Researcher: The target is gamma carboxymuconolactone decarboxylase, with this sequence: MNEQDLYERGLDVRRDVLGAEYVDSGLAEADDFMMTFQRAVTELAWGYAWSRPGLDRTTRAILTLGILAGLGRHQELGIYTKGAIRNGVTIDEIKEILVHVTAYCGTPAGRQAFLAAHGSLKEAGALP

The starting nanobody, numbered sequentially along its chain, is: EVQLVESGGGLVQAGGSLRLSCVASGITISDSQLAWYRQPPGNERDWVATIYKDNTILADSVKGRFTVSRDNAKNTLYLQMNSLEPEDTATYYCWDSYNKIWGQGTLVTVSS

Predicted complex (target, then binder):
Amino acid sequence: MNEQDLYERGLDVRRDVLGAEYVDSGLAEADDFMMTFQRAVTELAWGYAWSRPGLDRTTRAILTLGILAGLGRHQELGIYTKGAIRNGVTIDEIKEILVHVTAYCGTPAGRQAFLAAHGSLKEAGALP
Amino acid sequence: EVQLVESGGGLVQAGGSLRLSCVASGITISDSQLAWYRQPPGNERDWVATIYKDNTILADSVKGRFTVSRDNAKNTLYLQMNSLEPEDTATYYCWDSYNKIWGQGTLVTVSS
């Protein structure tokens, strides 16, 4: 697959997983400096990794939440929490993912992951 | 067995309204997380809304125009669609997130 095909596939998948309006807004705001990042993530994460048939989208969303939570990437965790809902992950499953992170990464890391996901879900209207 | 059956689709003029129904059997909808998706002709399935307990999340493209509700006595999920636009033309599907079950879909056509 050439570079152009990888980007276009990646953009389609990215829009499908995270929401077209969110993705398009971020691309529209990107200047030349930030477009280097936007092309890289669209090609590498979305065009290659997310496009592989070995795991379905829901499973990849669950996996990605665990990775982001475990690494303490709270801004991304908030974004991907909303994306996970779009892709059929339940709020009960999000809680289970974060319990698992708490067990393996420690209670301070788990607390911050819970707070980030909780804040994102409240902002989205999924929680009171 | 879990089953979801959508109805209420049809032809409507732009600016019009429709209410879609999703009747569930084999589950109690108040205990589940349910969602609406739509698939425009020739395109991928797109998320519209999710309901969890008494809380709803709507896609930005339908915010302010669509609402989700349910009738627990009838075990039915609803999608109220107002101010319809031609871009809303799609087959609409009900989804049960817990059991990973789709309904068969109901076609909505919005004419200009």
């Amino acid at each position: 697959m050439n570079e152009q095909d990888l980007y276009e596939r990646g953009l389609d998948v990215r829009r499908d997983v995270l929401g077209a309006e969110y993705v398009d807004s971020g691309l529209a705001e990107a200047d030349d400096f930030m477009m280097t990042f936007q092309r890289a993530v669209t090609e590498l994460a979305w065009g290659y990794a997310w496009s592989r048939p070995g795991l379905d989208r829901t499973t990849r969303a669950i996996l990605t939440l665990g990775i982001l939570a475990g690494l303490g990437r709270h801004q991304e965790l908030g974004i991907y929490t909303k994306g996970a809902i779009r892709n059929g992950v339940t709020i009960d499953e999000i809680k289970e993912i974060l319990v698992h992170v708490t067990a393996y990464c420690g209670t301070p890391a788990g607390r911050q992951a819970f707070l980030a996901a909780h804040g994102s879900l409240k902002e989205a209207g999924a929680l009171p | 067995e879990v089953q979801l059956v959508e109805s209420g689709g049809g032809l409507v003029q732009a600016g019009g309204s429709l209410r879609l129904s999703c009747v569930a059997s084999g589950i109690t909808i108040s205990d589940s997380q349910l969602a609406w998706y739509r698939q425009p002709p020739g395109n991928e399935r797109d998320w519209v809304a999710t309901i969890y307990k008494d809380n709803t999340i709507l896609a930005d493209s339908v915010k302010g125009r669509f609402t989700v509700s349910r009738d627990n006595a009838k075990n039915t999920l609803y999608l109220q669609m107002n101010s319809l636009e031609p871009e809303d033309t799609a087959t609409y599907y009900c989804w049960d997130s817990y059991n990973k079950i789709w309904g068969q879909g109901t076609l909505v056509t919005v004419s200009s």

Modeller: All structures and shifts in binding here are computed, with no measurement to confirm them.

Researcher: The first round combines p.Thr50Met, p.Asn55Tyr and p.Ile57His in CDR2. How does it fare?

Modeller: It is predicted to bind far worse than the start. Originally, binder Thr50 rests on target Ile85, Asn55 on target Ala126 and Leu127, and Ile57 on target Ala126. The variant has no reliable pose. Larger side chains may crowd this nonpolar patch, but no single change can be blamed.

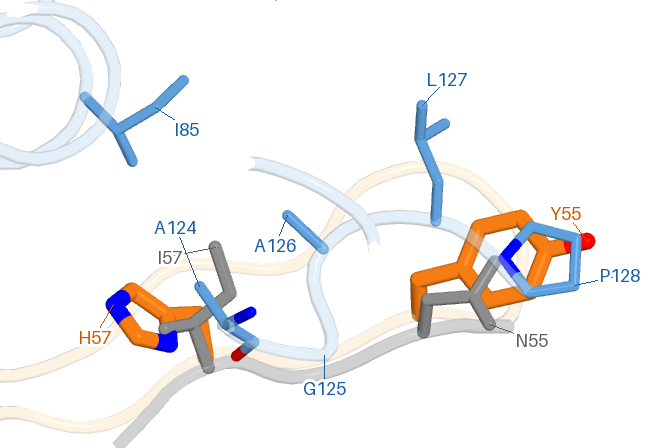
Changes p.Asn55Tyr and p.Ile57His near target Ala126 and Leu127, with old side chains gray, new ones orange and target residues blue. Only one of the repeated predictions is pictured each time, with dashes for its possible hydrogen bonds; the text counts only contacts that most of the models share.

Researcher: What about p.Tyr52Val, p.Tyr98Phe and p.Lys100Asp?

Modeller: Predicted binding is much worse, and the placement is uncertain. Valine shortens the binder's reach toward target Ile91 and Leu127, while phenylalanine lacks Tyr98's hydroxyl for hydrogen bonding to target Asp92. Aspartate reverses the charge of Lys100, which forms a salt bridge with target Glu93. Any of these could matter.

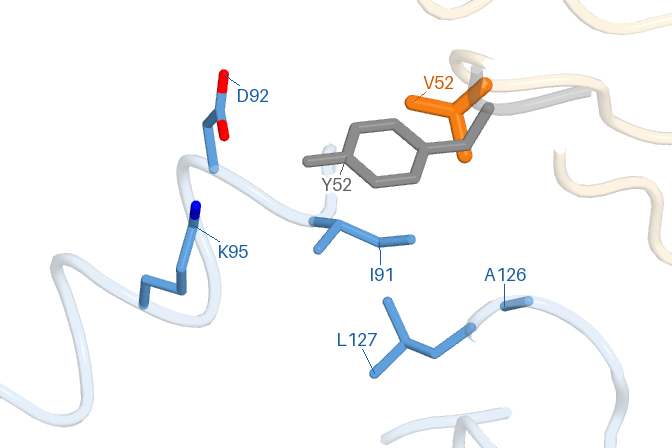
Change p.Tyr52Val, overlaid on the earlier pose, near target Ile91 and Leu127.

Researcher: And p.Gln33His with p.Thr50Arg and p.Tyr98Phe?

Modeller: This is also predicted to bind far worse. Binder Gln33 in CDR1 hydrogen bonds to the backbone of target Val89 and Ile91, an arrangement histidine may not reproduce. Arginine brings bulk and charge toward target Ile85. With no dependable pose, these remain guesses.

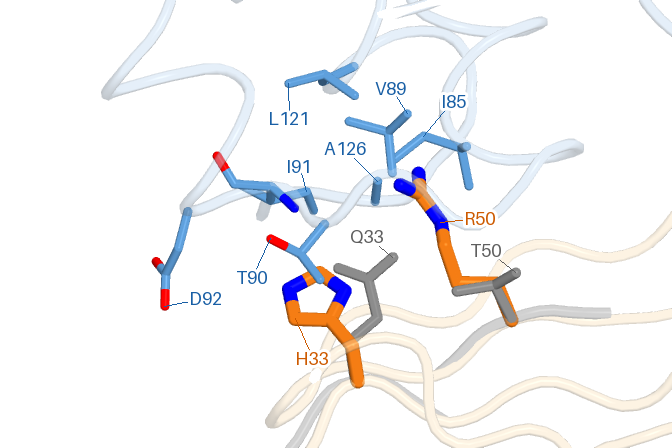
Changes p.Gln33His and p.Thr50Arg, overlaid on the earlier pose, near target Ile85, Val89 and Ile91.

Researcher: What happens with p.Tyr52Phe and p.Ser97Thr?

Modeller: The pair is predicted to bind much worse, without a trustworthy pose. Binder position 52 keeps its ring but loses a hydroxyl. In CDR3, Ser97, which only grazes target Gly88 and Thr90, gains a methyl group. The old contacts don't explain so large a drop.

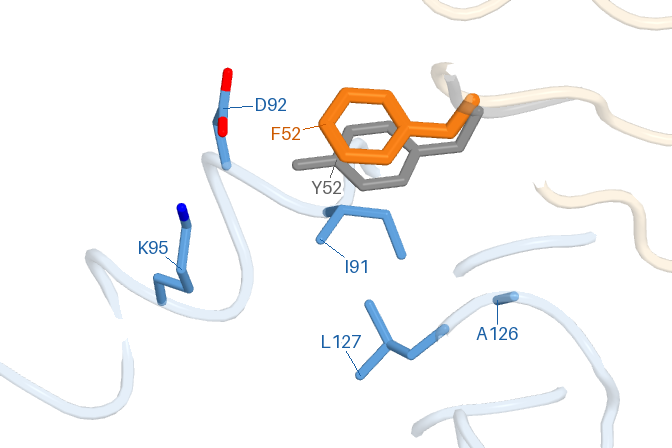
Change p.Tyr52Phe near target Ile91 and Leu127.

Researcher: How about p.Ile57Val alone?

Modeller: It is predicted to bind better and becomes the running best. Isoleucine lies against target Ala126, whereas valine meets both Ala124 and Ala126. The shorter nonpolar side chain probably seats more easily against these alanines. The gain comes despite binder Lys100 losing its hydrogen bond to the backbone of target Gly88.

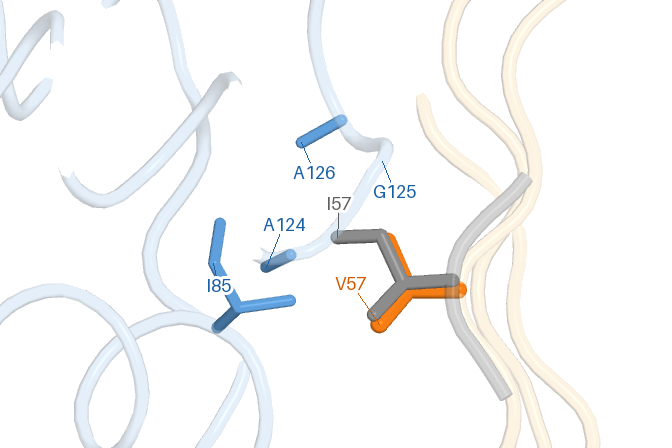
Change p.Ile57Val near target Ala124 and Ala126.

Researcher: With Val57 carried forward, what do p.Thr50Tyr and p.Thr56Ser do?

Modeller: They give a design predicted to bind far worse, with no convincing placement. Binder Thr56 only brushes target Ala124 and Gly125, so I suspect the bulky ring replacing Thr50 against target Ile85, though the pair doesn't isolate it.

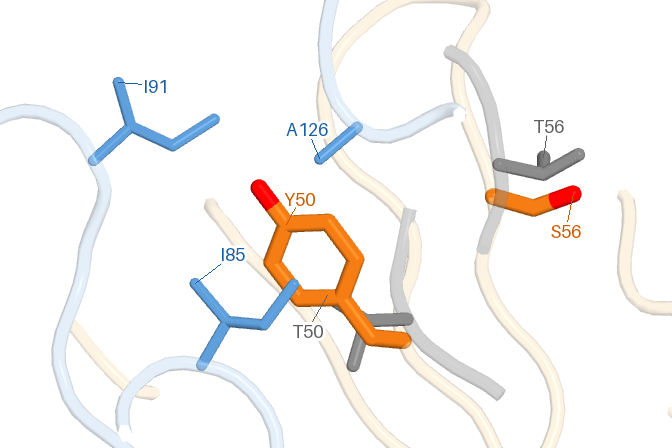
Changes p.Thr50Tyr and p.Thr56Ser near target Ile85, Ile91 and Ala126.

Researcher: And p.Thr50Ser with p.Thr56Ile?

Modeller: The prediction is again much worse binding. Lacking threonine's methyl group, binder Ser50 hardly reaches target Ile85. Ile56 stays as peripheral as its predecessor, and Val57 loses target Ala124. Thinner nonpolar packing plausibly accounts for the loss.

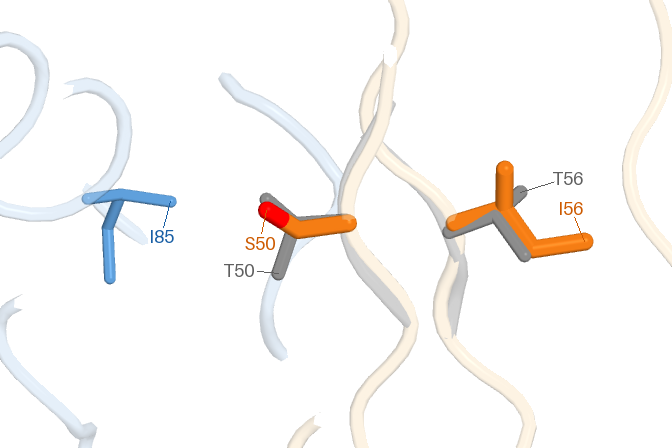
Changes p.Thr56Ile and p.Thr50Ser, with target Ile85.

Researcher: What comes of p.Tyr52Trp and p.Ala59Asp?

Modeller: This design is predicted to bind better, making it the running best. In the Val57 design, binder Tyr52 packs only against target Ile91, while tryptophan's broader ring also covers Leu127. Ala59 has no steady partner, but aspartate forms a salt bridge with target Arg86. Binder framework residue Glu44 also gains one with target Arg57. Packing and charge pairing could both contribute.

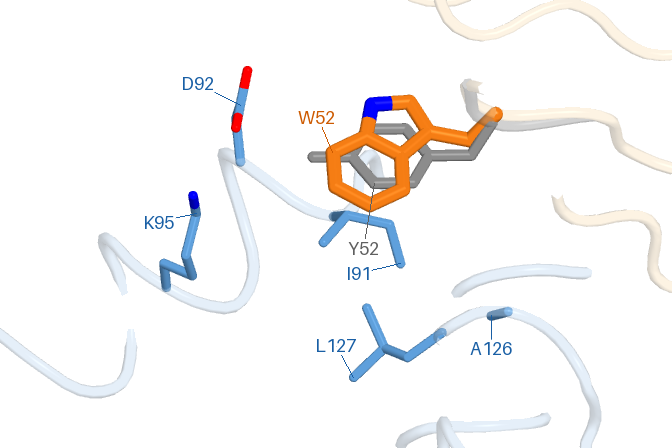
Change p.Tyr52Trp near target Ile91 and Leu127.

Researcher: Building on Trp52, Val57 and Asp59, how do p.Asn55Lys and p.Tyr98Arg fare?

Modeller: Together they are predicted to bind worse. Binder Lys55 keeps target Ala126 and Leu127 and adds Pro128. Arg98 makes a salt bridge with target Asp92, but gives up tyrosine's packing on target Thr90. An exposed salt bridge competes with water and may not repay the lost ring contact.

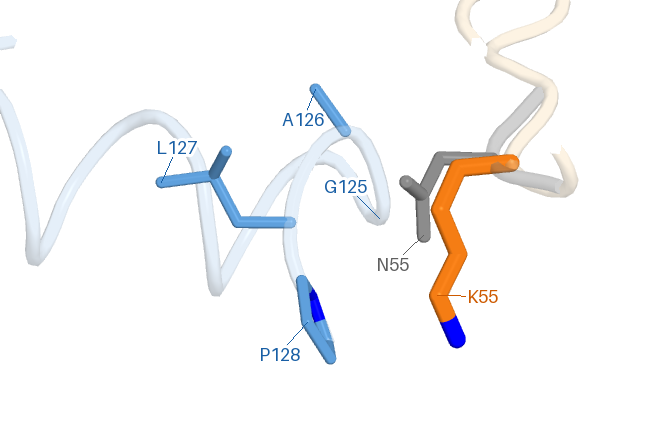
Change p.Asn55Lys near target Ala126, Leu127 and Pro128.

Researcher: What about p.Val57Gln and p.Ser97Leu?

Modeller: Binding is predicted to be far worse, and no pose is credible. Glutamine puts a longer, polar group where binder Val57 meets target Ala124 and Ala126. Leucine adds bulk near target Gly88 and Thr90. Either could upset the fit.

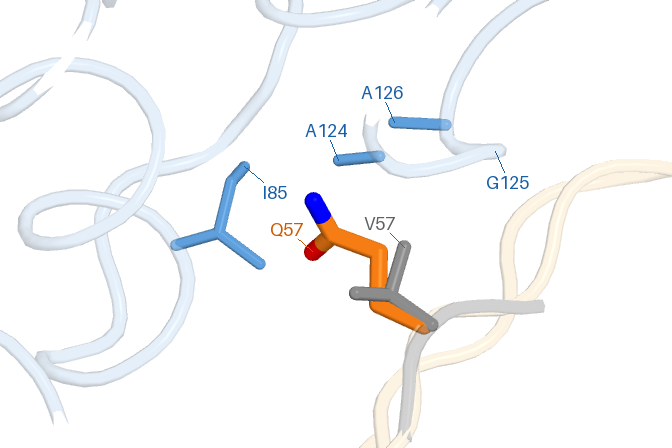
Change p.Val57Gln, overlaid on the earlier pose, near target Ala124 and Ala126.

Researcher: And p.Thr50Ser paired with p.Asn55Thr?

Modeller: That variant is predicted to bind much worse. Binder Thr55 retains asparagine's packing, adds target Pro128 and hydrogen bonds to the backbone of target Ala126. Yet Ser50 again scarcely touches target Ile85. Both serine variants share that loss, suggesting that threonine's methyl group matters.

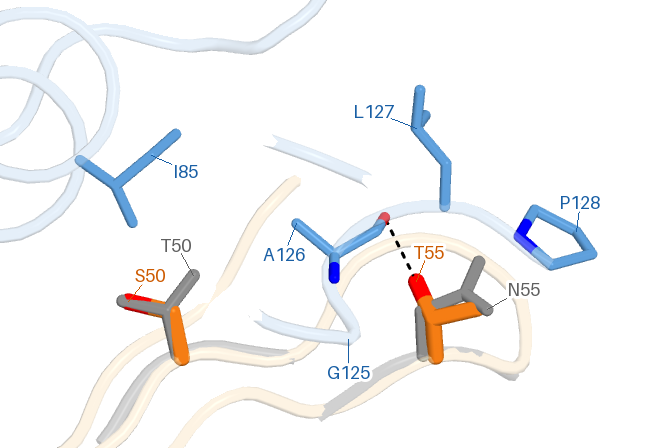
Changes p.Asn55Thr and p.Thr50Ser near target Ile85, Ala126 and Pro128.

Researcher: How does the combination of p.Asn55Tyr, p.Val57Arg and p.Lys100Ser do?

Modeller: It is predicted to bind far worse, with its position unresolved. Large side chains replace binder Asn55 and Val57 around target Ala126, and arginine's charge seems ill suited to those alanine contacts. Lys100 only skims target Glu93 in the running best, so its replacement may matter less.

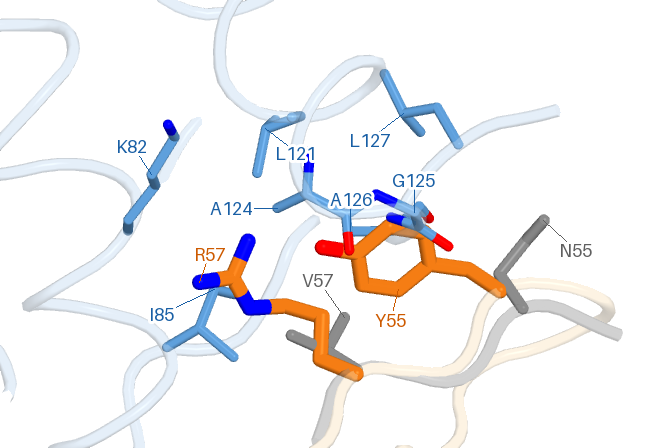
Changes p.Val57Arg and p.Asn55Tyr, overlaid on the earlier pose, near target Ala124, Ala126 and Leu127.

Researcher: What of p.Asn55Thr, p.Asp59Tyr and p.Ser97Tyr?

Modeller: Much worse binding is predicted, and the pose is unreliable. Tyrosine at binder position 59 cannot keep the salt bridge to target Arg86, and at 97 it may crowd target Gly88. Thr55 sits against the target in an earlier variant, so I lean toward those explanations.

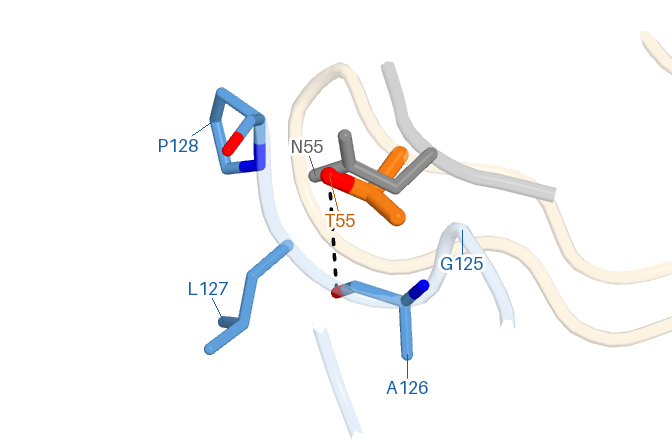
Change p.Asn55Thr near target Ala126, Leu127 and Pro128.

Researcher: And p.Thr50Pro, p.Asn55Tyr and p.Ser97Arg?

Modeller: These too are predicted to bind far worse, with no secure placement. Proline could distort the binder strand facing target Ile85, while the other changes add bulk near target Ala126 and Gly88. Their effects can't be separated.

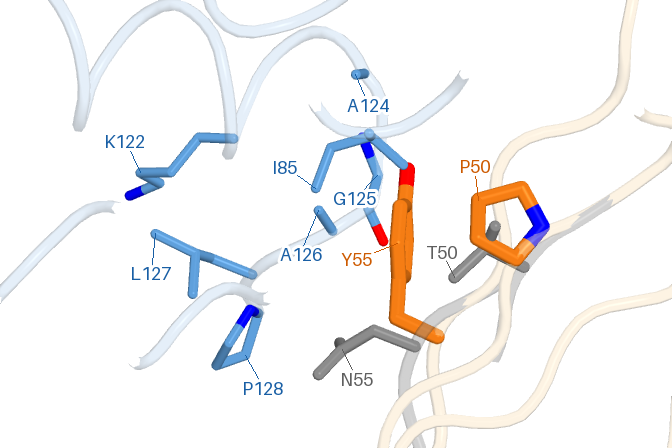
Changes p.Asn55Tyr and p.Thr50Pro, overlaid on the earlier pose, near target Ile85, Ala126 and Leu127.

Researcher: What does p.Ser97Gln do by itself?

Modeller: It is predicted to bind far worse. Where serine makes only glancing contact, glutamine hydrogen bonds to the backbone of target Gly88. However, binder Glu44 loses its salt bridge with target Arg57 and moves away from target Asp16. The longer side chain may shift the whole binder, costing more than the new bond provides.

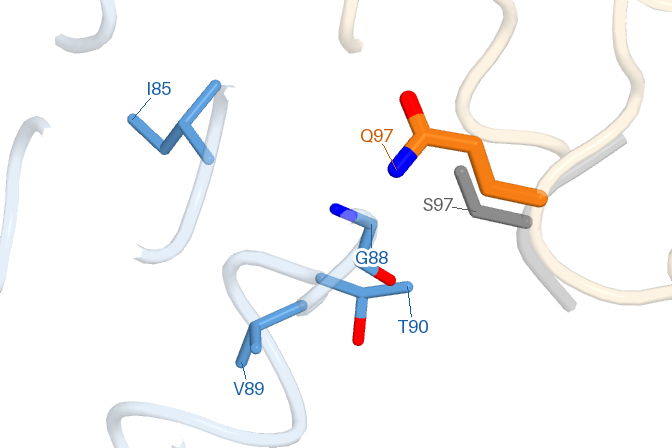
Change p.Ser97Gln near target Gly88 and Thr90.

Researcher: How about p.Ser97Asp with p.Tyr98Glu?

Modeller: The result is predicted to bind worse. Binder Asp97 settles against target Gly88, but Glu98 trades tyrosine's packing and hydrogen bond for a negative charge near target Asp92, which probably repels it. Binder Trp52 also loses target Leu127.

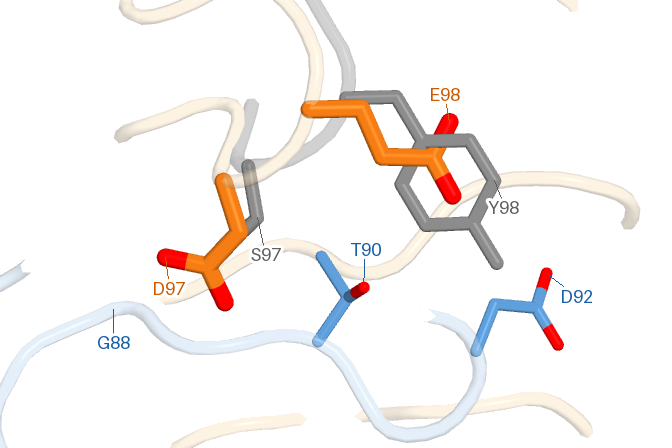
Changes p.Tyr98Glu and p.Ser97Asp near target Gly88, Thr90 and Asp92.

Researcher: And p.Trp52Tyr with p.Asn99Ser?

Modeller: Predicted binding is about the same, so the running best stands. Binder Tyr52 keeps target Ile91 but loses Leu127, position 99 has no lasting contact either way, and binder Trp95 gains packing on target Gly88. This hints that Asp59 matters more than Trp52 in their joint gain, though the accompanying change clouds the comparison.

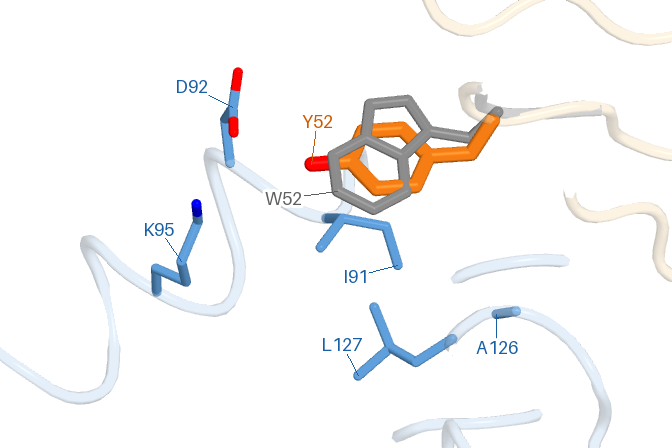
Change p.Trp52Tyr near target Ile91 and Leu127.

Researcher: What happens with p.Tyr98Leu alone?

Modeller: Leucine is predicted to bind worse. It makes little contact with target Thr90 and cannot hydrogen bond to target Asp92. Binder Glu44 also loses target Arg57, and Trp52 loses target Leu127. Tyrosine seems to suit this spot by combining a flat packing surface with a hydroxyl.

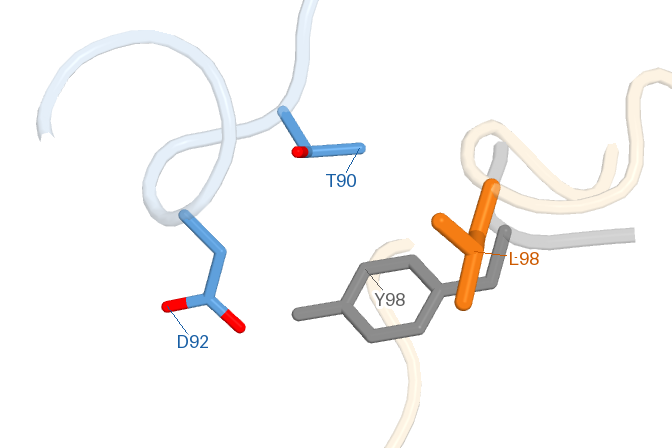
Change p.Tyr98Leu near target Thr90 and Asp92.

Researcher: What about p.Leu34Ile, p.Trp95Tyr and p.Ser97Ala?

Modeller: This combination is predicted to bind better and becomes the running best. Binder position 34 still has no steady target contact, position 95 still grazes target Gly88, and 97 still grazes target Gly88 and Thr90. These contacts don't explain the gain. Subtler packing within the binder is possible, but no change earns individual credit.

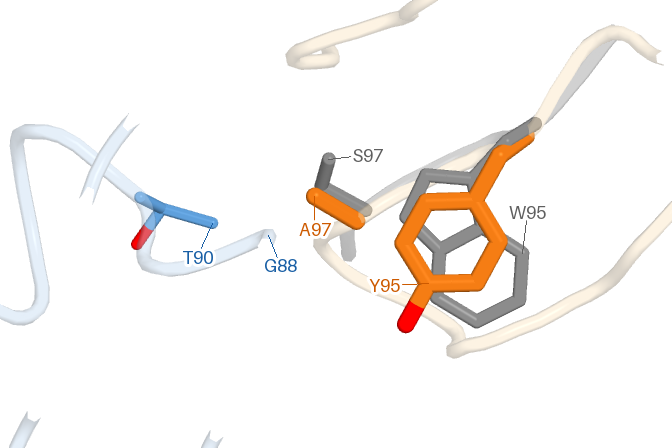
Changes p.Ser97Ala and p.Trp95Tyr near target Gly88 and Thr90.

Researcher: Which design is best overall?

Modeller: That one, carrying p.Leu34Ile, p.Tyr52Trp, p.Ile57Val, p.Ala59Asp, p.Trp95Tyr and p.Ser97Ala. It is predicted to bind far better than the start, with a confidently modelled interface. Its sequence is: EVQLVESGGGLVQAGGSLRLSCVASGITISDSQIAWYRQPPGNERDWVATIWKDNTVLDDSVKGRFTVSRDNAKNTLYLQMNSLEPEDTATYYCYDAYNKIWGQGTLVTVSS

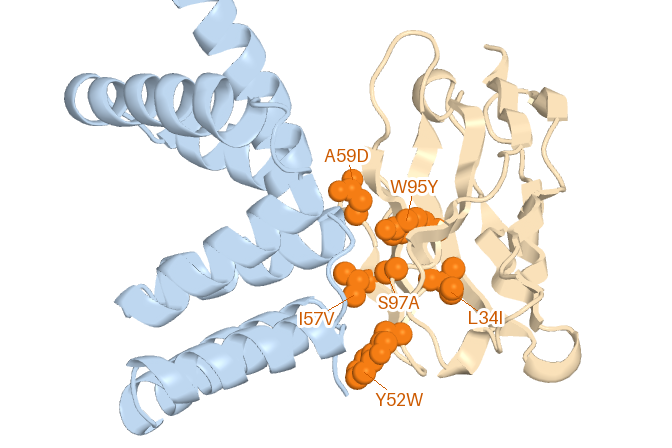
The whole final complex, with the target pale blue, the binder pale orange and side chains differing from the start as orange spheres.

Researcher: What does this target want from a binder?

Modeller: The predictions favor close nonpolar packing from CDR2: Thr50 on target Ile85, compact Val57 on target Ala124 and Ala126, and tryptophan or tyrosine at 52 on target Ile91. Binder Asn55 stays against target Ala126 and Leu127.

Around target Arg86, they favor acidic Asp59, alongside framework Trp47 for packing and Tyr37 for a backbone hydrogen bond. Binder Gln33 bonds to the backbone of target Val89 and Ile91, and Tyr98 spans target Thr90 and Asp92. Binder Lys100 and Glu44 pair with target Glu93 and Arg57, respectively. Position 97 does best small, as alanine or serine.

The predictions discourage bulk at binder position 97, large or polar replacements at 57, and replacing Thr50 or Tyr98, although much of that evidence comes from combined changes. A new hydrogen bond or salt bridge is not favored when existing contacts are lost along with it.